# A minibinder against an arginine-rich site with aromatic patches

The site posed a problem of mixed chemistry. It held several arginines, whose charged tips need water or a polar partner while their long stems can pack like hydrocarbon, alongside aromatic rings and acidic side chains. It belonged to a phospholipase/carboxylesterase/thioesterase domain-containing protein from Acidobacteriota, and the sequence used may be only one domain.

Target sequence: MAAAHTIAVSTHGRYLTEAPAADPTGLLIGCHGYGENADIQLERLRSVAGAGAWLLVSIQGLHRFYRSRTDEVVASWMTRQDRECAIADNVAFVSAVVDEVASASRVESPLVFAGFSQGVAMAFRAACGSTRSVGGVIAVGGDVPPEIGRGELARIPIVLLARGERDEWYTAAKWTADQARLRDAGVDVRAVAFDGGHEWHDAVNREAAALLQRTGAHRV

Starting minibinder, 64 residues: GLEEELEALLDELDKLKLNDGIAKSLLVSAYSDAKLSDLQKITDEYNPMKDKVIAKIEAVRAKM

Backbone model:
């Protein structure tokens, strides 16, 4: 009978950065969805009005593979196999990227995380697990992880929590329950339901711009 | 033509495979106690849709 084991190893993760023309207002960190990559999430960050004044960082999940019909490299943050190990490895990687970018740019705050789909849980885990002060989370089409406690959630001052009205996976029930969890923790929740499916929508871009504006103003 | 129809069907099949993966990824991302049977429900939803597209692909190829 076979016995399964795990052991920690080192690997290289991939991330993209895009610096503004002037001194950055803050750090905006993006986490893509399953079967996506850092490139698509960077495009989403660019689409937020006012994001051009921020240092954009798009982080790719550690587990890369090819999309079946193309040579496109895509990634996942986890599967059900050794799930907690994958979470810990990816959170440590995201934290290391934030530390590297903050050090190199000499910009520590405001720090905002943005996630789509599977990347929402990563954004929350990274934000709540950070030793740094977090300015907000932009969450589109994905769950607030149930293992994160109220005290940890309370560290996030504002969350944009968005879903498409026809999203088959991030349902209205999940979205409503996540709002309640966040508000119970004292989080300022900006809830958005847009006319669409499982997607990063223009309505998100407008509401995220407002979040960046508020968070960036505290810098002064 | 038939070549254009074939390419559209292959793209449709690829999207079904991706959506199967997205659904499963969200389930396991949120829930540490997701059961194999919960993943199988997603498979059971997508397999008939994939099978219909595969049948159309086969029919188009038979004409080529």
């Amino acid at each position: 009978m076979a016995a399964a084991h795990t052991i920690a190893v080192s690997t290289h993760g991939r991330y993209l950065t895009e610096a503004p023309a002037a001194d950055p207002t803050g750090l905006l960190i993006g986490c893509h969805g399953y079967g996506e990559n850092a490139d698509i999430q960077l495009e989403r960050l660019r689409s937020v009005a006012g994001a051009g004044a921020w240092l954009l960082v798009s982080i790719q999940g550690l587990h890369r593979f090819y999309r079946s019909r193309t040579d496109e490299v895509v990634a996942s943050w986890m599967t059900r196999q050794d799930r907690e190990c994958a979470i810990a490895d990816n959170v440590a990687f995201v934290s290391a990227v934030v530390d590297e970018v903050a050090s190199a740019s000499r910009v520590e705050s405001p720090l905002v995380f943005a996630g789509f789909s599977q990347g929402v849980a990563m954004a929350f885990r990274a934000a709540c697990g950070s030793t740094r002060s977090v300015g907000g989370v932009i969450a589109v089409g994905g769950d607030v992880p149930p293992e994160i406690g109220r005290g940890e959630l309370a560290r996030i001052p504002i969350v944009l929590l968005a879903r498409g009205e026809r999203d088959e996976w991030y349902t209205a029930a999940k979205w409503t329950a996540d709002q309640a969890r966040l508000r119970d923790a004292g989080v300022d929740v900006r809830a958005v339901a847009f006319d669409g499916g499982h997607e990063w929508h223009d309505a998100v871009n407008r509401e995220a711009a407002a979040l960046l504006q508020r968070t960036g103003a505290h810098r002064v | 033509g038939l070549e254009e129809e074939l390419e559209a069907l292959l793209d449709e099949l690829d999207k079904l495979k991706l959506n199967d993966g997205i659904a499963k990824s969200l389930l396991v991302s949120a829930y540490s106690d997701a059961k194999l049977s919960d993943l199988q429900k997603i498979t059971d939803e997508y397999n008939p849709m994939k099978d219909k597209v595969i049948a159309k692909i086969e029919a188009v190829r038979a004409k080529m």

All structures and binding outcomes here were estimated computationally, and none was measured.

In the starting model, the binder's first helix made most of the contacts. Its E7 and D11 formed salt bridges with target R69, and its D14 with R67. Further along, binder N19, I22, A23 and L26 gathered around target W169, and V28 and S29 made backbone hydrogen bonds to target R83. A short loop led into the second helix, where binder L36 and L39 rested against target R80. A script chose the substitutions, making each on the best design so far.

## The loop and the R69 patch

In round 1, S to P at position 32 was predicted to be very harmful to binding. Binder S32, in the loop, had only grazed target R83 and E84, and the proline variant could not be placed on the target with confidence. Proline restricts the backbone and removes an amide hydrogen, which may not have suited the loop as it sat in this design. The starting design was kept.

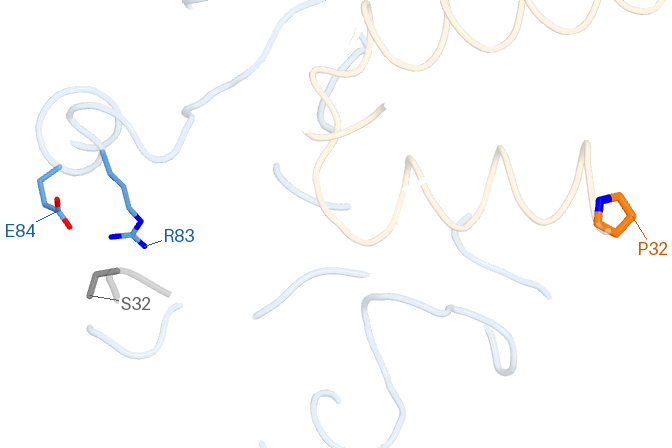
S to P at position 32, laid onto the earlier pose, with the old side chain in gray, the new one in orange and target R83 and E84 in blue. These views use one predicted model apiece and draw its polar contacts as dashes; a bond that most other predictions lack is treated as absent in the text.

Round 2 changed L to E at position 10, and in the model the binder stuck about as tightly as before. The leucine, on the first helix, had lain against target R69. Glutamate kept that contact and added a salt bridge. Charges pay a price for giving up water, which may have cancelled the gain, particularly with binder E7 and D11 already serving that arginine. Leucine stayed.

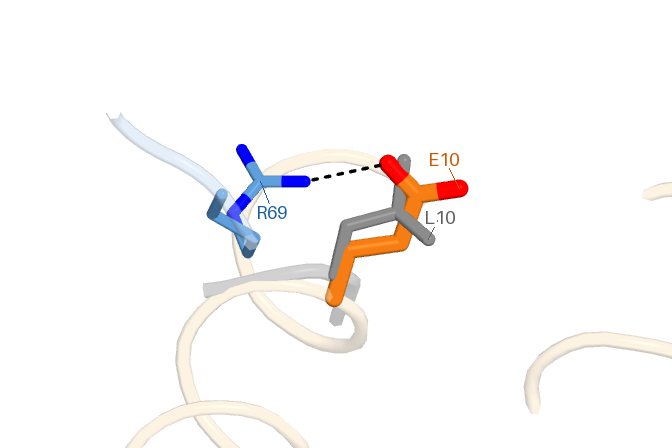
L to E at position 10, beside target R69.

Round 3 checked E to L at position 7 in silico, and it looked like a severe downgrade. Binder E7 had formed a salt bridge with target R69, which leucine cannot do, and the variant had no reliable docked position. I would infer that this charge helped locate the beginning of the first helix, so that an acid mattered here far more than at position 10. Glutamate was retained.

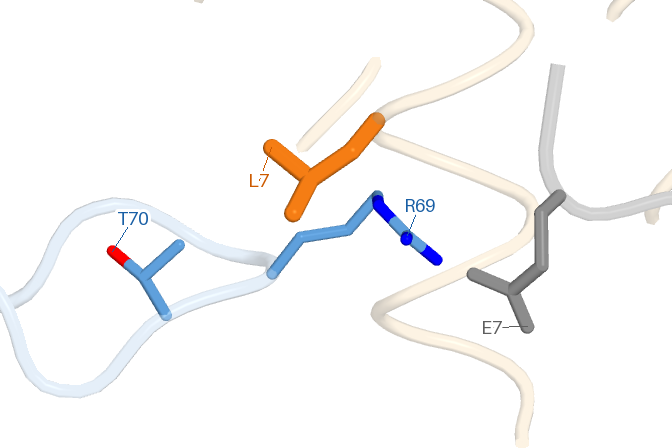
E to L at position 7, superimposed on the earlier pose, with target R69 and T70.

## Around W169 and R83

The round 4 variant, S to I at position 29, was predicted to bind far less tightly than the best design so far. Binder S29, near the end of the first helix, had made a backbone hydrogen bond to target R83. With isoleucine, the prediction settled on no dependable arrangement. A backbone bond does not itself require serine, so the likelier trouble was a bulky, branched side chain crowding a close approach. The substitution was dropped.

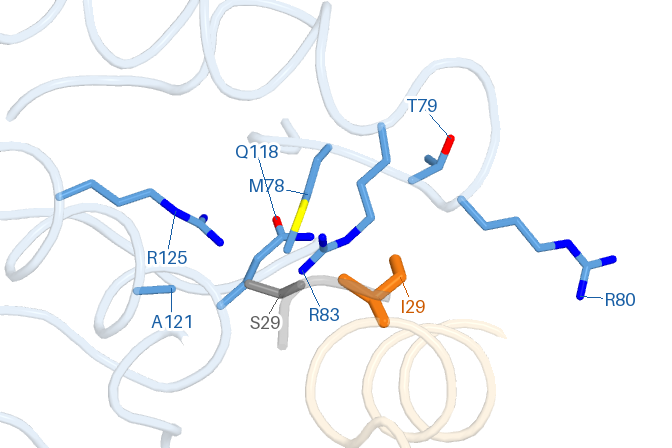
S to I at position 29, among target M78, T79, R80, R83, Q118, A121 and R125.

In round 5, A to H at position 23 was strongly detrimental to computed binding. The methyl group of binder A23, on the first helix, had sat against target W169, whereas the histidine variant gave no trustworthy complex. Histidine can stack with tryptophan given room, but a gap that fitted alanine probably could not take a ring. Alanine remained.

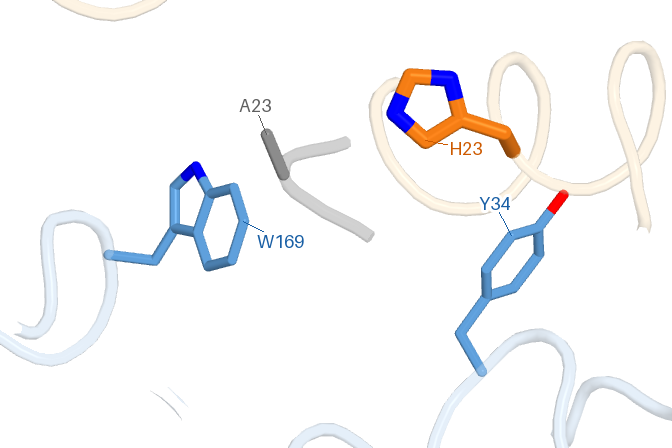
A to H at position 23, overlaid on the earlier pose, with target Y34 and W169.

Round 6 made S to N at position 32, and the binder was expected to hold the target much more weakly. Serine's glancing contacts with target R83 and E84 gave way to a complex too uncertain to interpret. Asparagine is polar and tolerates many backbone shapes, so proline's stiffness could not account for both results at this position. Perhaps the loop, in this design, was easily unsettled. The starting sequence was still the best so far.

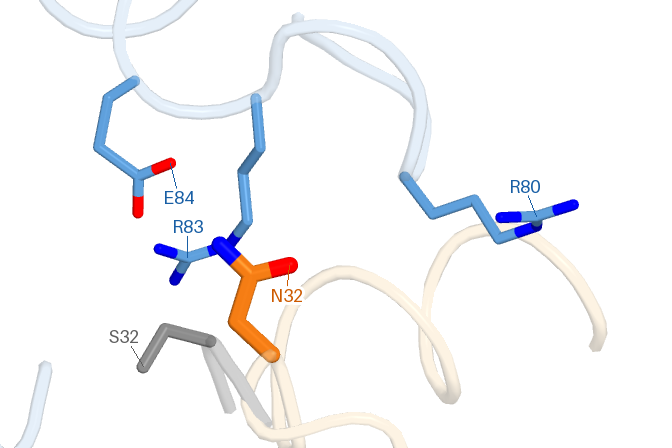
S to N at position 32, laid onto the earlier pose, near target R80, R83 and E84.

## The middle of the first helix

Round 7 tested D to E at position 20, which the calculation marked as an upgrade. Neither side chain made a persistent contact with the target, although binder V28 now also leaned on target R83. The contacts at position 20 did not explain the gain. Glutamate carries the same charge as aspartate but is more comfortable in a helix, so it may have steadied the segment that presents the neighbouring side chains to target W169. This variant became the best design so far, and E20 was carried forward.

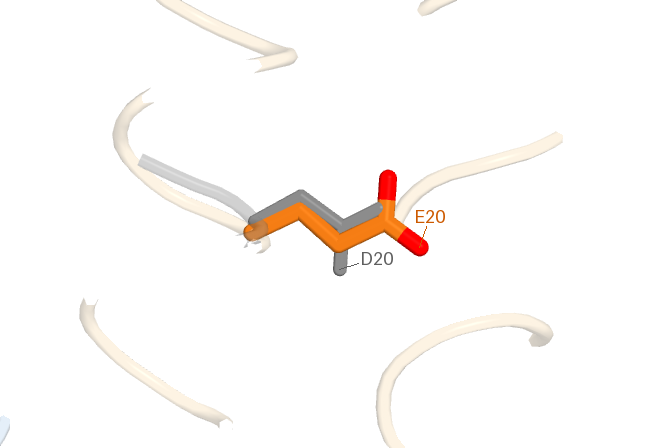
D to E at position 20, with no target residue near enough to be drawn.

In round 8, the variant with G to L at position 21 bound less tightly in the prediction than the best design so far. Binder G21 had just brushed target Y34, and leucine made a proper contact with it. Elsewhere, binder S29 gained a backbone hydrogen bond to target R125 and binder Y31 met target P146, while binder S25 lost target Q118. These changes further along the chain suggested that the helix had shifted to accommodate the leucine. It was not kept.

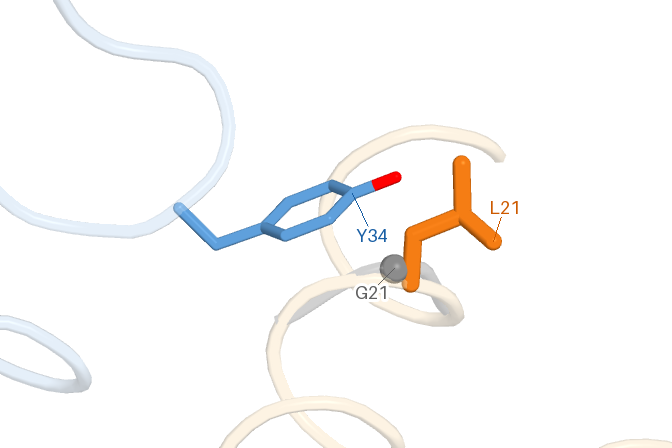
G to L at position 21, next to target Y34.

Round 9 tried G to F at position 21, and this was harmful to modelled binding. Phenylalanine also rested against target Y34, and the same contacts with target R125 and P146 appeared, along with a backbone hydrogen bond from binder A30 to target R83. This time the Q118 contact survived, so its loss could not explain both outcomes. More plausibly, either large side chain pushed the helix into a less favorable seat despite the added contacts. Glycine stayed.

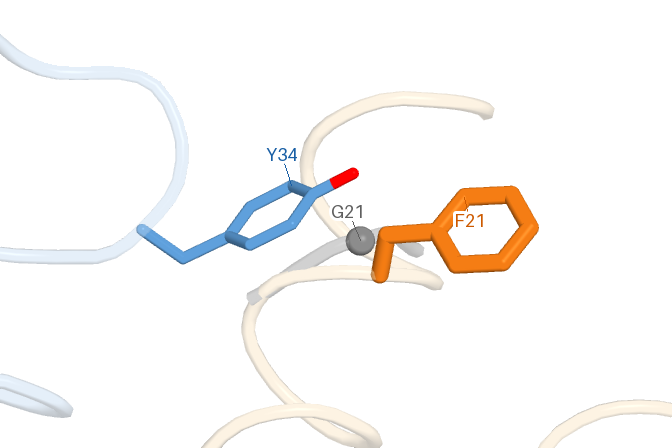
G to F at position 21, next to target Y34.

## The second helix and the flanking arginines

In round 10, Y to L at position 46 made the binder stick far less tightly, according to the model. Binder Y46, on the second helix, had made only marginal contact with target W169, and leucine made no lasting contact at all. Binder D14 also switched its salt bridge from target R67 to R69. Those changes seemed small for so large a loss. The tyrosine may have supported the binder's own fold beside W169, and it was retained.

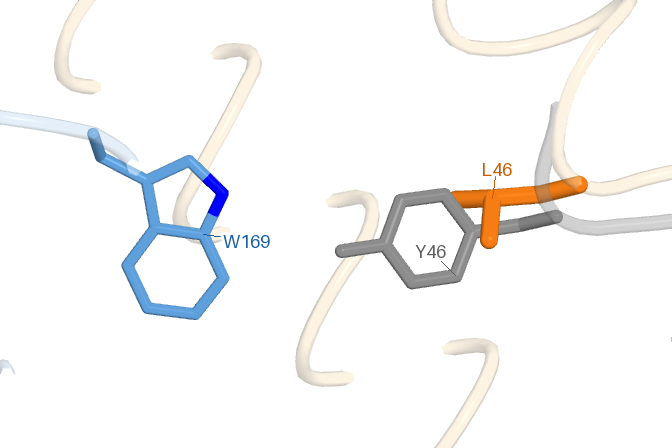
Y to L at position 46, near target W169.

Round 11 returned to L to E at position 10, now with E20 present, and in silico it looked like a wash. As before, glutamate preserved leucine's contact with target R69 and added a salt bridge. Either side chain apparently offered the arginine an adequate surface, and L10 was left in place.

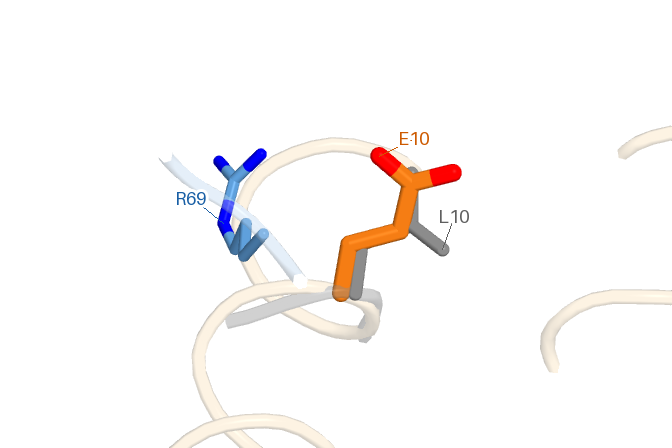
L to E at position 10 in the E20 design, beside target R69.

Round 12 revisited S to P at position 32, and this variant was predicted to bind more tightly than the best design so far. In the E20 design, binder S32 had lightly touched target R83 and P146, and the proline ring nestled against both. The gain came even though binder E45 moved back near the like-charged target E168, as in the starting model.

The same substitution had fared very badly in round 1, and the only sequence difference was at position 20. E20 may have settled the binder so that the loop faced P146, where a rigid, nonpolar ring could be useful. Both E20 and P32 went forward in the new best design so far.

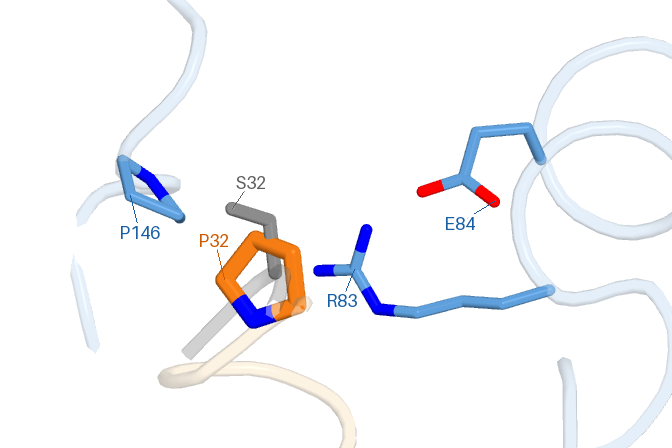
S to P at position 32 in the E20 design, with target R83, E84 and P146.

## From R80 to the pocket beside W169

In round 13, A to L at position 34 was detrimental to predicted binding. Binder A34, in the loop, had skimmed target R80, but leucine found no stable partner. Binder L36 and L39 came to rest on R80, while binder Y31 lost its contact with target K174. The larger side chain may have rearranged the loop, making an unfavorable trade. Alanine was kept.

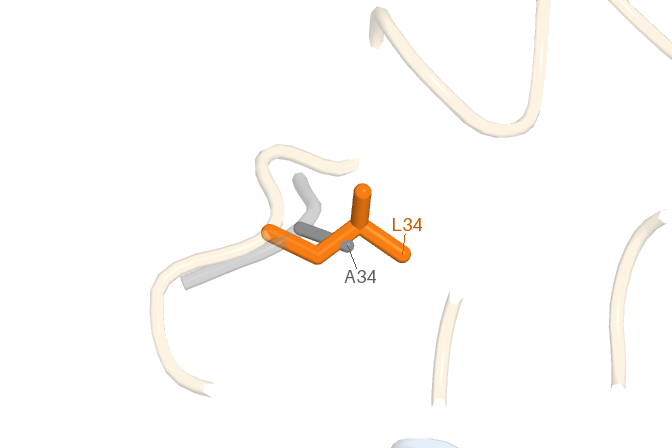
A to L at position 34, with no target residue close enough to be shown.

Round 14 changed L to M at position 36, leaving the binder's computed grip much as it was. Binder L36, early in the second helix, had scarcely reached target R80, and the longer, flexible methionine lay against it. Binder V28 lost target T79, while binder E45 moved away from the like charge of target E168. These gains and losses may have balanced, and leucine stayed.

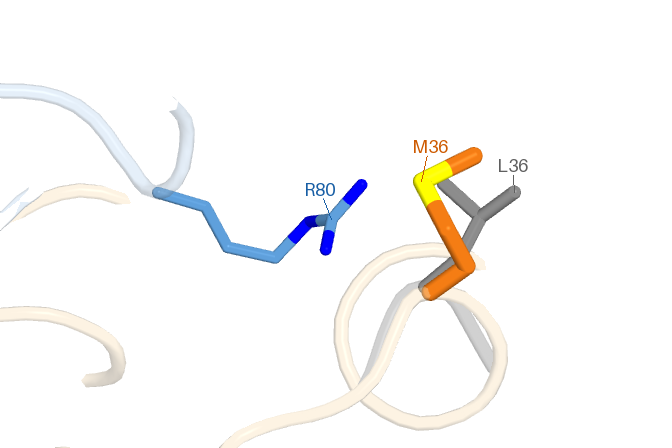
L to M at position 36, beside target R80.

Round 15 put L to K at position 26 through the calculation, and it came out as a large downgrade. Binder L26, on the first helix, had been tucked against target S117 and W169, and no credible binding geometry emerged with lysine. Although target D143 and E168 lay nearby, they apparently could not repay the cost of burying a charge in place of a hydrophobic side chain. The substitution was discarded.

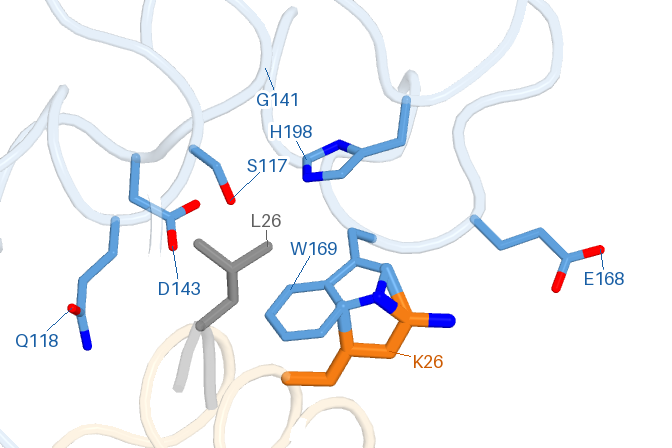
L to K at position 26, overlaid on the earlier pose, with target S117, Q118, G141, D143, E168, W169 and H198.

## What this target wants from a binder

The best design overall came from round 12 and carried D to E at position 20 and S to P at position 32. It had a confidently modelled interface and was predicted to bind far better than the start.

Final sequence: GLEEELEALLDELDKLKLNEGIAKSLLVSAYPDAKLSDLQKITDEYNPMKDKVIAKIEAVRAKM

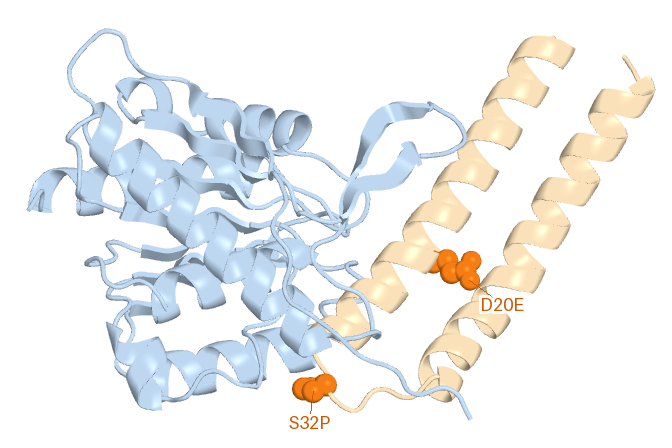
The whole final complex, with the target in pale blue, the binder in pale orange and the side chains that differ from the start as orange spheres.

The predictions favored a first helix anchored in three places. Near its beginning, binder acids faced target R67 and R69. Of these, E7 was tested and appeared essential, while an extra acid at position 10 added nothing. In the middle, small A23 and hydrophobic L26 met target W169, joined by the untested N19 and I22. At the far end, the backbone of V28 and S29 bonded to target R83, with serine much preferred to isoleucine at 29.

Around those anchors, the models favored glutamate at binder position 20, tyrosine at 46, and either leucine or methionine at 36. Proline at 32, against target R83 and P146, helped only once E20 was present. The predictions argued against bulk at positions 21, 23, 29 and 34, against a positive charge at 26, and against taking added contacts alone as a sign of a better binder.